# Substitutions at the interface between an antibody Fv and ParE

The starting design was an antibody Fv modelled against a helix and neighbouring loops of the plasmid stabilization system protein ParE from Mucilaginibacter.

Target sequence: MAEKVPHKIIYTQRSLANIRAIRSYLLYKFTQKEVDNLYRLINEFESVVAVFPQLYPLITGSKKVRRAVLSKQLSVFYTFSKDALRIAAILDNRMDNAKWPR

Starting design: VH: EVQLVQSGAEVKKPGSSVKVSCKASGGTSKNYVVSWVRQAPGQGLEWMGGIYPPLGVTNYAQKFQGRVTITADESTSTAYMELSSLRSEDTAVYYCARIPLSEYGPYISSWGQGTLVTVSS VL: NFMLTQPHSVSESPGKTVTISCTRSSGSIDDSDVYWYQQRPGSAPTTVIYRDTYRPSGVPDRFSGSIDSSSNSASLTISGLKTEDEADYYCQSYGDEEWNEVFGGGTKLTVL

Backbone model:
């Protein structure tokens, strides 16, 4: 049965907080152009993984958490099931050394 | 309906490289993956790697890691596959394949006509 | 990752039904969707089944796909065989750990 494609995208509280912090950082250090690019990368990421969640690899030592490197700075961590794709964290390497989800 | 047209057949010497192009026409969607699959004479299909052009994301089959480079130019709707350090075992027909990202899920909707690469000593 | 094993060849008479198996070596066949491709001699492959059981537009309904979790396998079934169905058939799944398109070894279908 071919239901639940595209996968429903679900942001965790952590990932939403990550987006807000990255947006604030980019506006402080840079311009709206960098924020626009953040949202463009996230939108393109959502578009591909909703249909093709296997695109990005599992992180080392995990059987379920995948890391999408969207740019030199930006990584998205997610898991998926048949019904949904859960975005666990979004990290920018120019900010704090945030702990990767497992 | 998207049509994929590949560059022409090539004859190469061992140790050289080949770059095959794959141009898409007739499509309206920009959200797709390009996959490269080869087939040696009398053999089955073998995946080499692929690219998601909007983000430039690539992945390569372990067998070809270090020898294959896949790129895309969205402005010309063209994907490229370059295989280096060619050997006789690389003689094959090389196909590009397009996977639109739609409600139907990721399946190959179009194949290129194939490019024969012959590696002879 | 895993391998997909297909019989090397199968044959059957026109009008009859043939089933081509695709057995997964490790992990569950249910972990990823299964795709089927038809390749006639001298031609590029075409998709006949996607996501286990679905047919692209233009593929006759005599082509069907199924999953058998107990044997860890997928199957392509072609009923009402026609001489034009003579081709090589490949199954394919996506790899577990990263993007990888795992193809079966292929099955030559002869329609006698």
């Amino acid at each position: 049965m071919a239901e639940k494609v595209p996968h429903k995208i679900i942001y965790t509280q952590r990932s939403l907080a990550n987006i807000r912090a990255i947006r604030s950082y980019l506006l402080y250090k840079f311009t709206q152009k960098e924020v626009d690019n953040l949202y463009r990368l996230i939108n393109e990421f959502e578009s591909v993984v909703a249909v093709f969640p296997q695109l990005y690899p599992l992180i080392t030592g995990s059987k379920k958490v995948r890391r999408a490197v969207l740019s030199k700075q930006l990584s998205v961590f997610y898991t998926f099931s048949k019904d949904a794709l859960r975005i666990a964290a979004i990290l920018d390497n120019r900010m704090d050394n945030a702990k990767w989800p497992r | 309906e998207v049509q994929l047209v590949q560059s022409g057949a090539e004859v190469k010497k061992p140790g050289s490289s080949v770059k095959v192009s794959c141009k898409a026409s007739g499509g309206t969607s920009k959200n797709y993956v390009v996959s490269w699959v080869r087939q040696a004479p009398g053999q089955g299909l073998e995946w080499m790697g692929g690219i998601y052009p909007p983000l430039g994301v690539t992945n390569y089959a372990q067998k070809f890691q270090g020898r294959v480079t896949i790129t895309a130019d969205e402005s010309t709707s063209t994907a490229y596959m370059e295989l280096s350090s060619l050997r006789s075992e690389d003689t094959a027909v090389y196909y590009c394949a397009r996977i639109p990202l739609s409600e139907y899920g990721p399946y190959i909707s179009s194949w290129g006509q194939g490019t024969l690469v012959t590696v002879s000593s | 990752n895993f391998m997909l094993t297909q019989p090397h060849s199968v044959s059957e008479s026109p009008g009859k039904t043939v089933t081509i198996s695709c057995t997964r070596s490790s992990g569950s066949i249910d972990d990823s969707d299964v795709y089927w491709y038809q390749q006639r001699p001298g031609s590029a492959p075409t998709t006949v089944i996607y996501r286990d059981t679905y047919r692209p537009s233009g593929v006759p309904d005599r082509f069907s796909g199924s999953i058998d979790s107990s044997s860890n396998s997928a199957s392509l079934t072609i009923s009402g065989l026609k001489t034009e169905d003579e081709a090589d058939y490949y199954c394919q799944s996506y790899g577990d750990e990263e993007w990888n398109e795992v193809f079966g070894g292929g099955t030559k279908l002869t329609v006698l």

Binder residues carry H: or L: for the heavy or light chain and are numbered sequentially along each; unprefixed residues belong to ParE. In CDR-H2, H:Tyr52 and H:Leu55 lay against Val48 and Glu44 of the helix, respectively, while H:Leu101 of CDR-H3 covered Val48, Val51 and the loop residue Phe52. H:Val33, H:Pro106, L:Tyr94 and L:Trp99 also surrounded Phe52, and CDR-L2 met the target's N-terminus.

Every structure, gain and loss described here was computed rather than measured. Each trial modified the best design so far, termed the parent.

## 1. H:P54E + H:L101W

H:Pro54 in CDR-H2 grazed Arg40 and Glu44, while H:Leu101 rested on Val48, Val51 and Phe52. The variant came out far behind in the prediction. It could not be placed reliably, although repulsion from Glu44 and crowding by the tryptophan were both plausible causes.

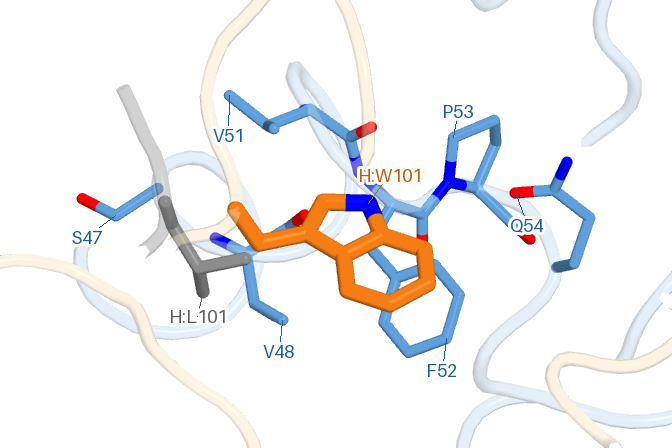
H:L101W laid onto the parent's pose near Ser47, Val48, Val51 and Phe52, with the old side chain gray, the new one orange and target residues blue. The close-ups each come from a single predicted structure, whose polar contacts are dashed; the text follows the consensus of the predictions, so the two can differ.

## 2. L:R51G + L:T53H

In CDR-L2, L:Arg51 leaned on Val5, whereas L:Thr53 had no consistent partner. The prediction put this pair far behind the parent. No dependable pose emerged; glycine may have removed useful packing and loosened the loop.

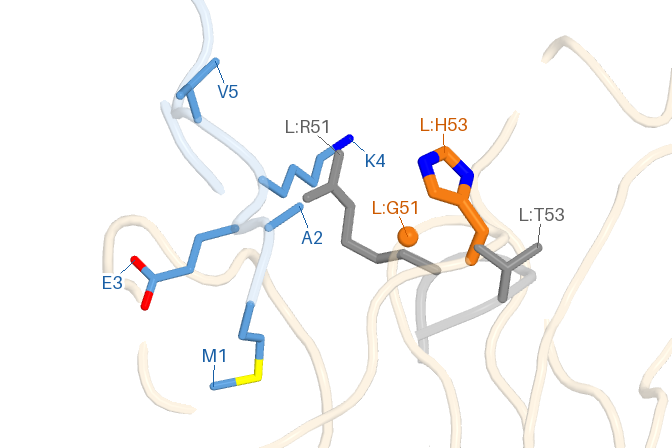
L:R51G + L:T53H beside target residues Met1 to Val5.

## 3. H:E103P + L:D30L

Both acidic residues were peripheral, H:Glu103 of CDR-H3 brushing Val5 and Pro6, and L:Asp30 of CDR-L1 just reaching Lys82. This variant fell far behind. Its placement was uncertain, but proline might have distorted CDR-H3, and leucine removed a charge complementary to Lys82.

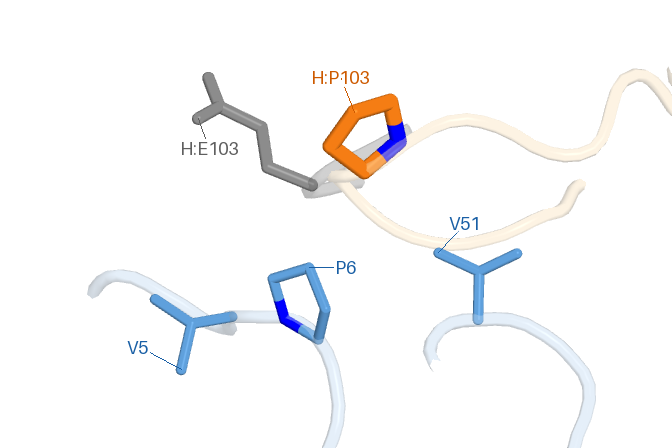
H:E103P near Val5, Pro6 and Val51.

## 4. H:N31K + L:S32Q

H:Asn31 in CDR-H1 made marginal contact with Ser47 and Val48, and L:Ser32 in CDR-L1 made no lasting contact. The variant came out far ahead in the prediction and became the parent. H:Lys31 lay against Glu44 and formed a salt bridge with it, while L:Gln32 grazed Gln54. H:Pro54 also settled against Glu44, and H:Leu101 against Ser47. Pairing a long, positive side chain with the helix's acid was the likeliest benefit, although neither substitution was tested alone.

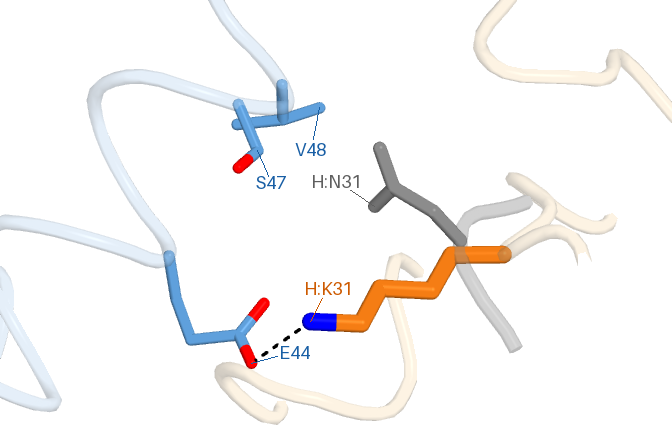
H:N31K with Glu44, Ser47 and Val48.

## 5. H:V33S + L:Y54K

H:Val33 in CDR-H1 supported Phe52, and L:Tyr54 in CDR-L2 now only skimmed Glu3. The pair finished behind the new parent. L:Lys54 gained a salt bridge to Glu3, but H:Ser33 scarcely reached Phe52 and H:Leu101 left Ser47. A peripheral charge pair apparently could not compensate for poorer central packing.

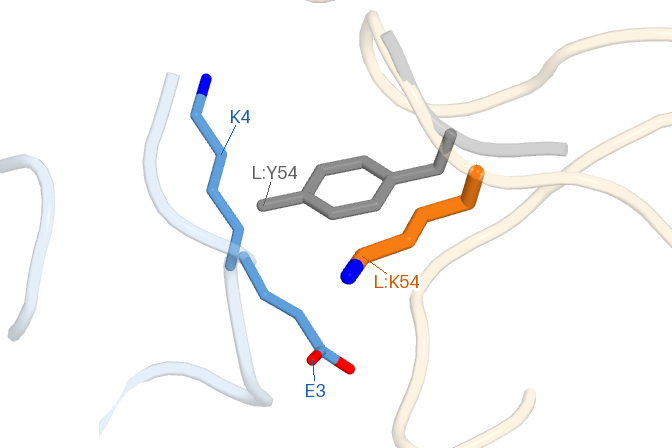
L:Y54K beside Glu3 and Lys4.

## 6. H:Y52L + L:D33Y

In the parent, H:Tyr52 hydrogen-bonded to Glu44 and rested on Val48; L:Asp33 in CDR-L1 had no regular partner. The prediction placed the variant far behind. Leucine kept the Val48 contact but lacked the hydroxyl, and the H:Lys31 salt bridge also disappeared. L:Tyr33 merely brushed Lys82. The loss of polar contacts around Glu44 probably contributed.

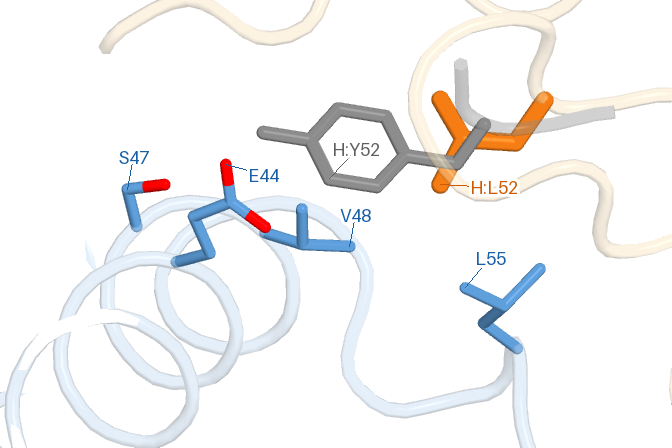
H:Y52L with Glu44, Ser47, Val48 and Leu55.

## 7. H:P54Y + L:D96E

H:Pro54 sat against Glu44, and L:Asp96 in CDR-L3 hydrogen-bonded to Arg66 through its backbone. The result trailed the parent by a wide margin. The backbone bond survived and H:Tyr54 hydrogen-bonded to Glu44, but the binder moved, separating H:Lys31 from that acid and breaking the H:Tyr52 hydrogen bond. A neutral donor seemed a poor replacement for those interactions.

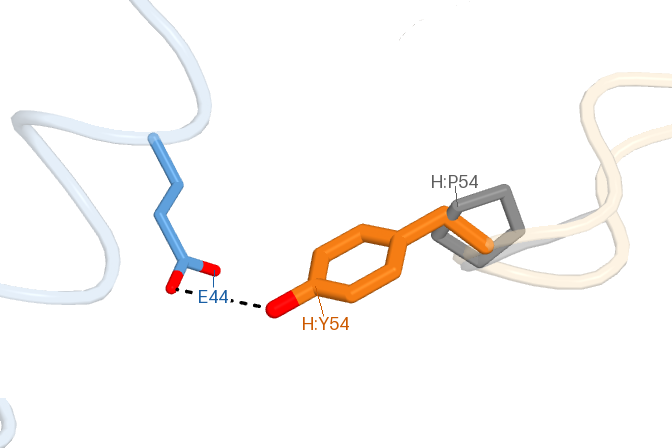
H:P54Y beside Glu44, with the parent laid onto the new pose.

## 8. H:L55W + L:R51T

H:Leu55 nestled against Leu41, Glu44 and Phe45, while L:Arg51 lightly touched Lys4. This combination came out far behind. Tryptophan spread onto Val48, Leu55 and Tyr56, but the H:Tyr52 hydrogen bond and H:Pro54 packing at Glu44 were lost, and L:Thr51 held no contact. The larger ring may have gained surface at its neighbours' expense.

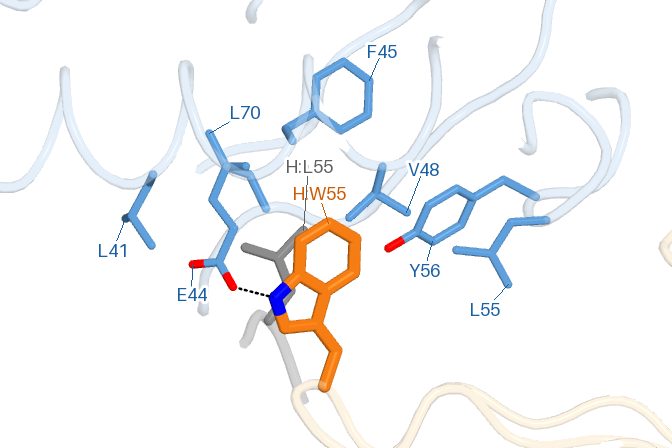
H:L55W among Leu41, Glu44, Phe45, Val48, Leu55 and Tyr56.

## 9. H:Y52K + L:D96V

These substitutions replaced the tyrosine spanning Glu44 and Val48 and the aspartate whose backbone engaged Arg66. In the prediction, the variant ended far behind. Without a trustworthy pose, contacts offered no explanation. Lysine could in principle pair with Glu44, but perhaps could not reproduce the ring's fit.

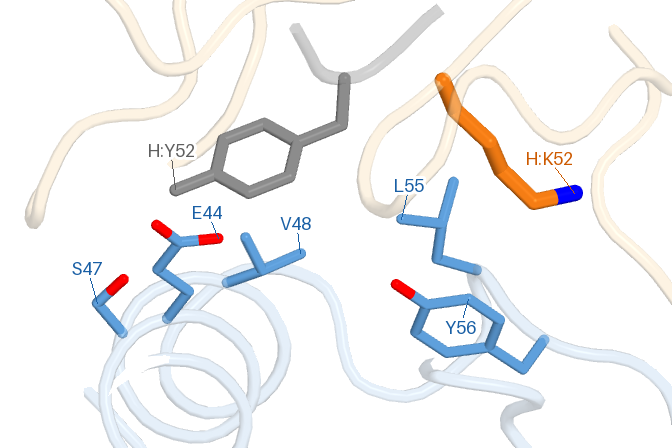
H:Y52K near Glu44, Val48, Leu55 and Tyr56.

## 10. H:Y52Q + H:E103L

H:Tyr52, the partner of Glu44 and Val48, was changed alongside H:Glu103, at the edge of Val5 and Pro6. The pair lagged far behind. In an altered pose, H:Gln52 only grazed Leu55 and Tyr56, H:Leu103 met Ser47, and the H:Lys31 salt bridge broke. Polarity alone appeared insufficient to replace the tyrosine.

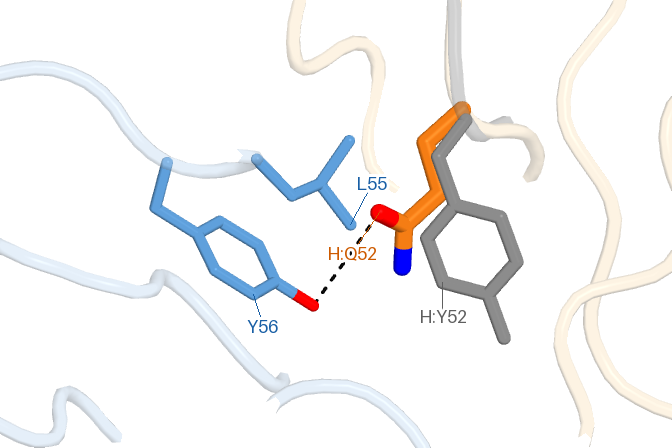
H:Y52Q near Leu55 and Tyr56, with the parent laid onto the new pose.

## 11. H:S102R + L:W99V

H:Ser102 in CDR-H3 just reached Val51, whereas L:Trp99 in CDR-L3 covered Phe52 and Leu55. The prediction left this variant far behind. Arginine added no firm contact, valine lost touch with the target, and the binder shifted, losing polar bonds to Glu44. Valine was probably too small to stand in for the indole.

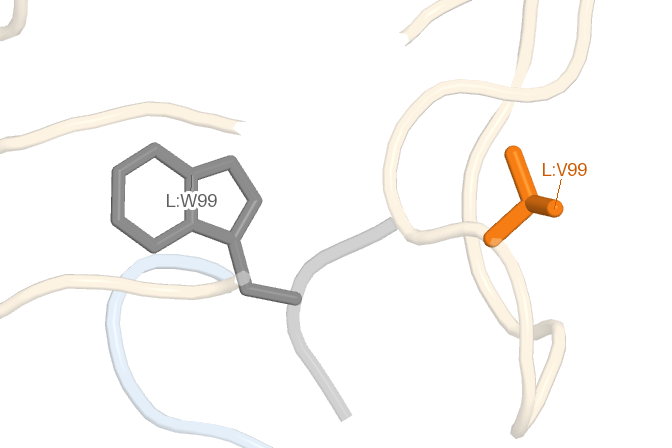
L:W99V with the parent laid onto the new pose and no target residue near enough to draw.

## 12. H:P106V + L:Y54N

H:Pro106 in CDR-H3 pressed against Val51 and Phe52, while L:Tyr54 skimmed Glu3. The variant came out a long way behind. Neither new residue maintained contact, and H:Leu101 left Ser47 and Val48 as the pose changed. Proline's rigid ring may have shaped the loop for packing against the helix.

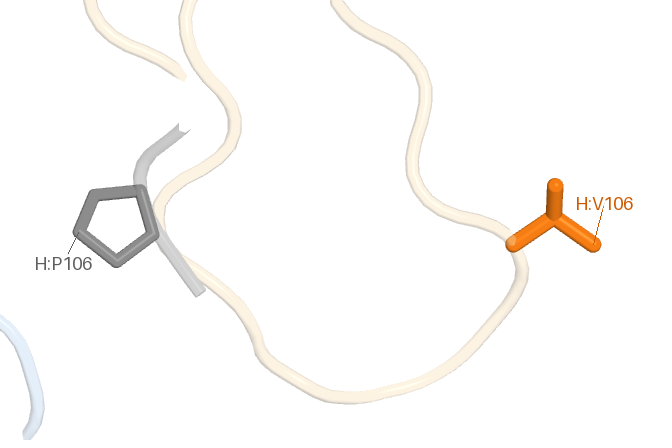
L- and H-chain parent laid onto the new pose at H:P106V, with no target residue within drawing range.

## 13. H:G105F + L:Y94F

H:Gly105 in CDR-H3 lay at the margin of Val51, and L:Tyr94 in CDR-L3 flanked Phe52. The design fell far behind its parent. L:Phe94 contacted Phe52 and Gln54, but H:Phe105 found no partner, the binder moved, and H:Pro106 left Phe52. Despite new contacts elsewhere, replacing glycine may have disturbed the loop's conformation.

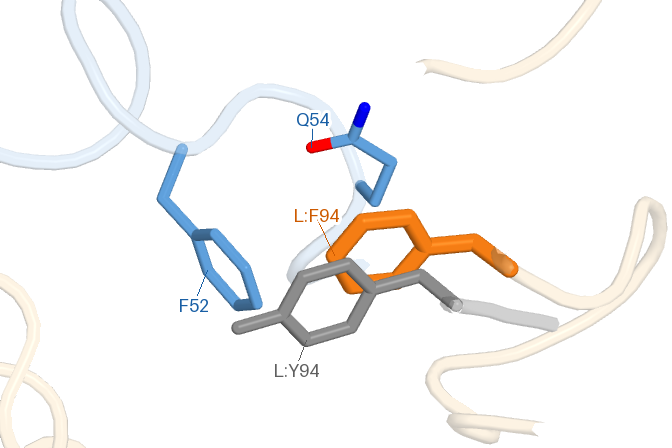
L:Y94F with Phe52 and Gln54.

## 14. H:L55Y + L:W99E

H:Leu55 contacted Leu41, Glu44 and Phe45, and L:Trp99 lay over Phe52 and Leu55. The prediction set the pair far behind. H:Tyr55 reached Val48 and hydrogen-bonded to the Glu44 backbone, but L:Glu99 disengaged, and the shifted pose lacked the H:Lys31 salt bridge. A carboxylate was presumably ill suited to the hydrophobic patch that tryptophan had covered.

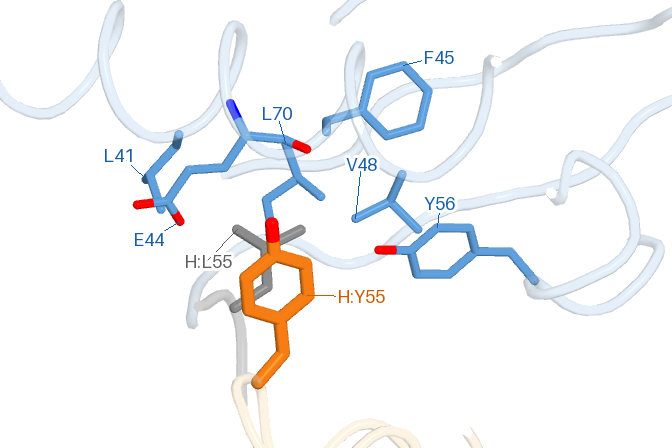
H:L55Y among Leu41, Glu44, Phe45, Val48 and Tyr56.

## 15. H:Y104T + L:Y94D

H:Tyr104 in CDR-H3 had no persistent target contact, whereas L:Tyr94 rested against Phe52. The variant finished far behind. H:Thr104 remained unengaged, L:Asp94 only brushed Phe52 and Gln54, and H:Pro106 lost Phe52. Poorer enclosure of that ring was a likely cause, though H:Tyr104 might also have supported its own loop.

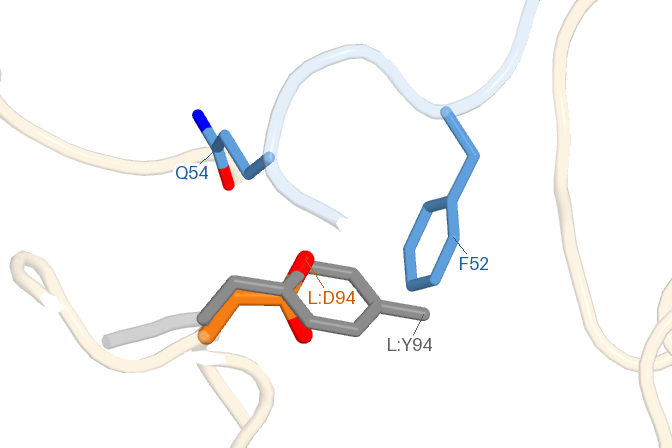
L:Y94D beside Phe52 and Gln54.

## 16. H:K31L + H:Y52L

Both original residues engaged Glu44, H:Lys31 by a salt bridge and H:Tyr52 by a hydrogen bond. The double leucine variant came out far behind in the prediction. In a displaced pose, both leucines met Val48 and H:Leu31 also reached Ser47, but neither held Glu44. Hydrophobic packing apparently did not replace the polar interactions.

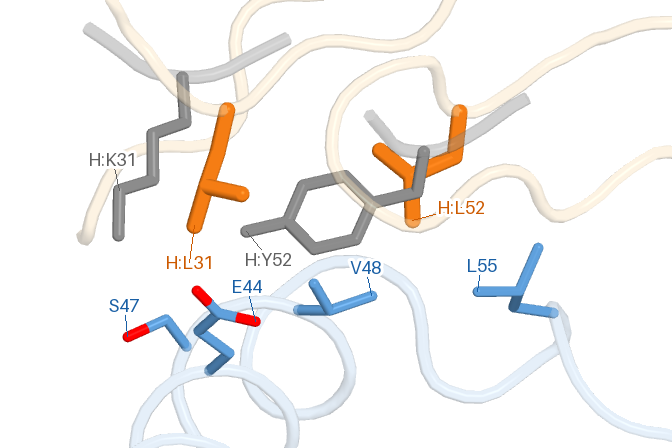
H:K31L + H:Y52L with Glu44, Ser47, Val48 and Leu55.

## 17. H:P54R + L:Y54K

H:Pro54 lay against Glu44, and L:Tyr54 made glancing contact with Glu3. The variant came out ahead and became the parent. The binder repositioned, with H:Arg54 forming a salt bridge to Glu44 despite the nearby positive charge of Arg40. H:Lys31 moved from Glu44 to Val48, H:Tyr52 gained Leu55 and H:Leu55 gained Tyr56, although H:Val33 loosened from Phe52. Because L:Lys54 had no stable contact, arginine taking over the charge pair seemed the likelier benefit, but its effect was not isolated.

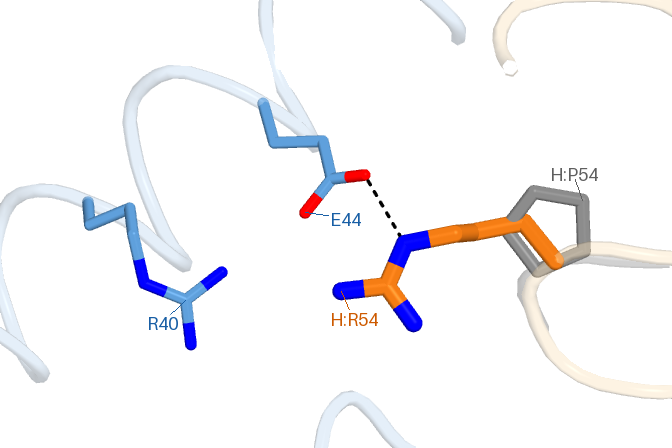
H:P54R near Arg40 and Glu44, with the previous parent laid onto the new pose.

## 18. H:V33A + L:G95S

H:Val33 now only grazed Phe52 and Leu55, and the backbone of L:Gly95 in CDR-L3 hydrogen-bonded to Gln54. The prediction put this variant behind. Serine preserved that bond, and L:Gln32 and L:Trp99 gained hydrogen bonds to Gln54, but H:Ala33 lost contact. The contacts did not clearly explain the result; even light packing by valine may have mattered.

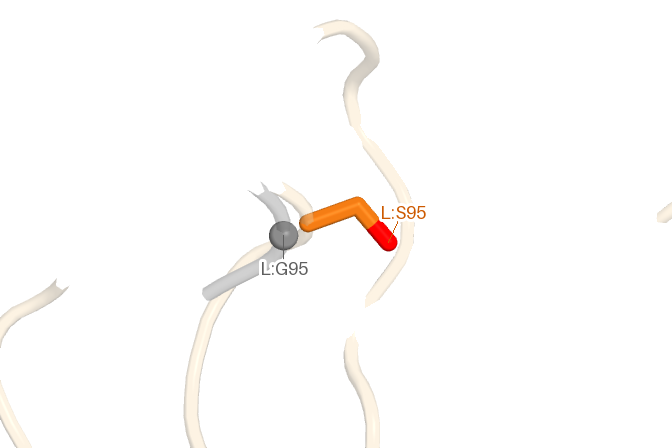
L:G95S, with no target residue close enough to be shown.

## The final design and what the predictions favored

The best design came from trial 17. It carried H:N31K + H:P54R + L:S32Q + L:Y54K and came out far ahead of the start in the prediction, with a confidently modelled interface.

Final design: VH: EVQLVQSGAEVKKPGSSVKVSCKASGGTSKKYVVSWVRQAPGQGLEWMGGIYPRLGVTNYAQKFQGRVTITADESTSTAYMELSSLRSEDTAVYYCARIPLSEYGPYISSWGQGTLVTVSS VL: NFMLTQPHSVSESPGKTVTISCTRSSGSIDDQDVYWYQQRPGSAPTTVIYRDTKRPSGVPDRFSGSIDSSSNSASLTISGLKTEDEADYYCQSYGDEEWNEVFGGGTKLTVL

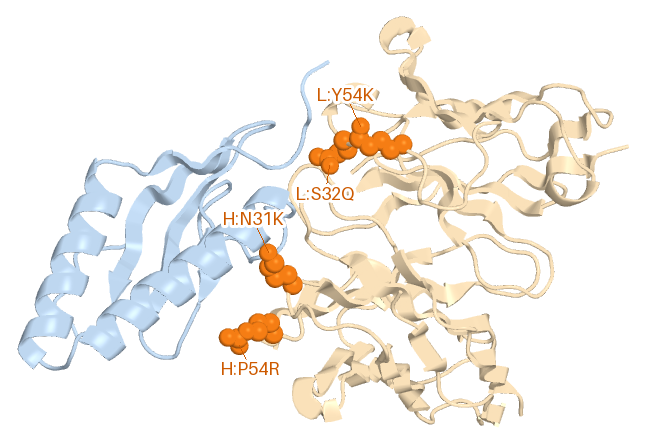
The final complex, with ParE pale blue, the binder pale orange and side chains that differ from the start as orange spheres.

The predictions favored a long, positive side chain paired with Glu44, supplied first by H:Lys31 and finally by H:Arg54. Beside it they favored tyrosine at H:52, whose ring finally covered Val48 and Leu55; variants carrying leucine, lysine or glutamine there all fell far behind.

The hydrophobic surface of Val48, Val51, Phe52 and Leu55 was best matched by aliphatic H:Leu101, rigid H:Pro106 and aromatic L:Tyr94 and L:Trp99, with valine retained at H:33. H:Leu55 and H:Val57 extended this packing to Tyr56. At the rim, the final model paired L:Asp31 with Lys82, L:Asp33 and L:Asp52 with Lys4, and L:Arg51 with Glu3, while the CDR-L3 backbone hydrogen-bonded to Gln54 and Arg66.

Because substitutions always came in pairs, individual preferences remained inferences. With that limit, the predictions argued against small or charged replacements around Phe52, bulky aromatics at H:55 or H:101, changes to the glycine and proline pattern of CDR-H3, and leaving Glu44 without a positive partner.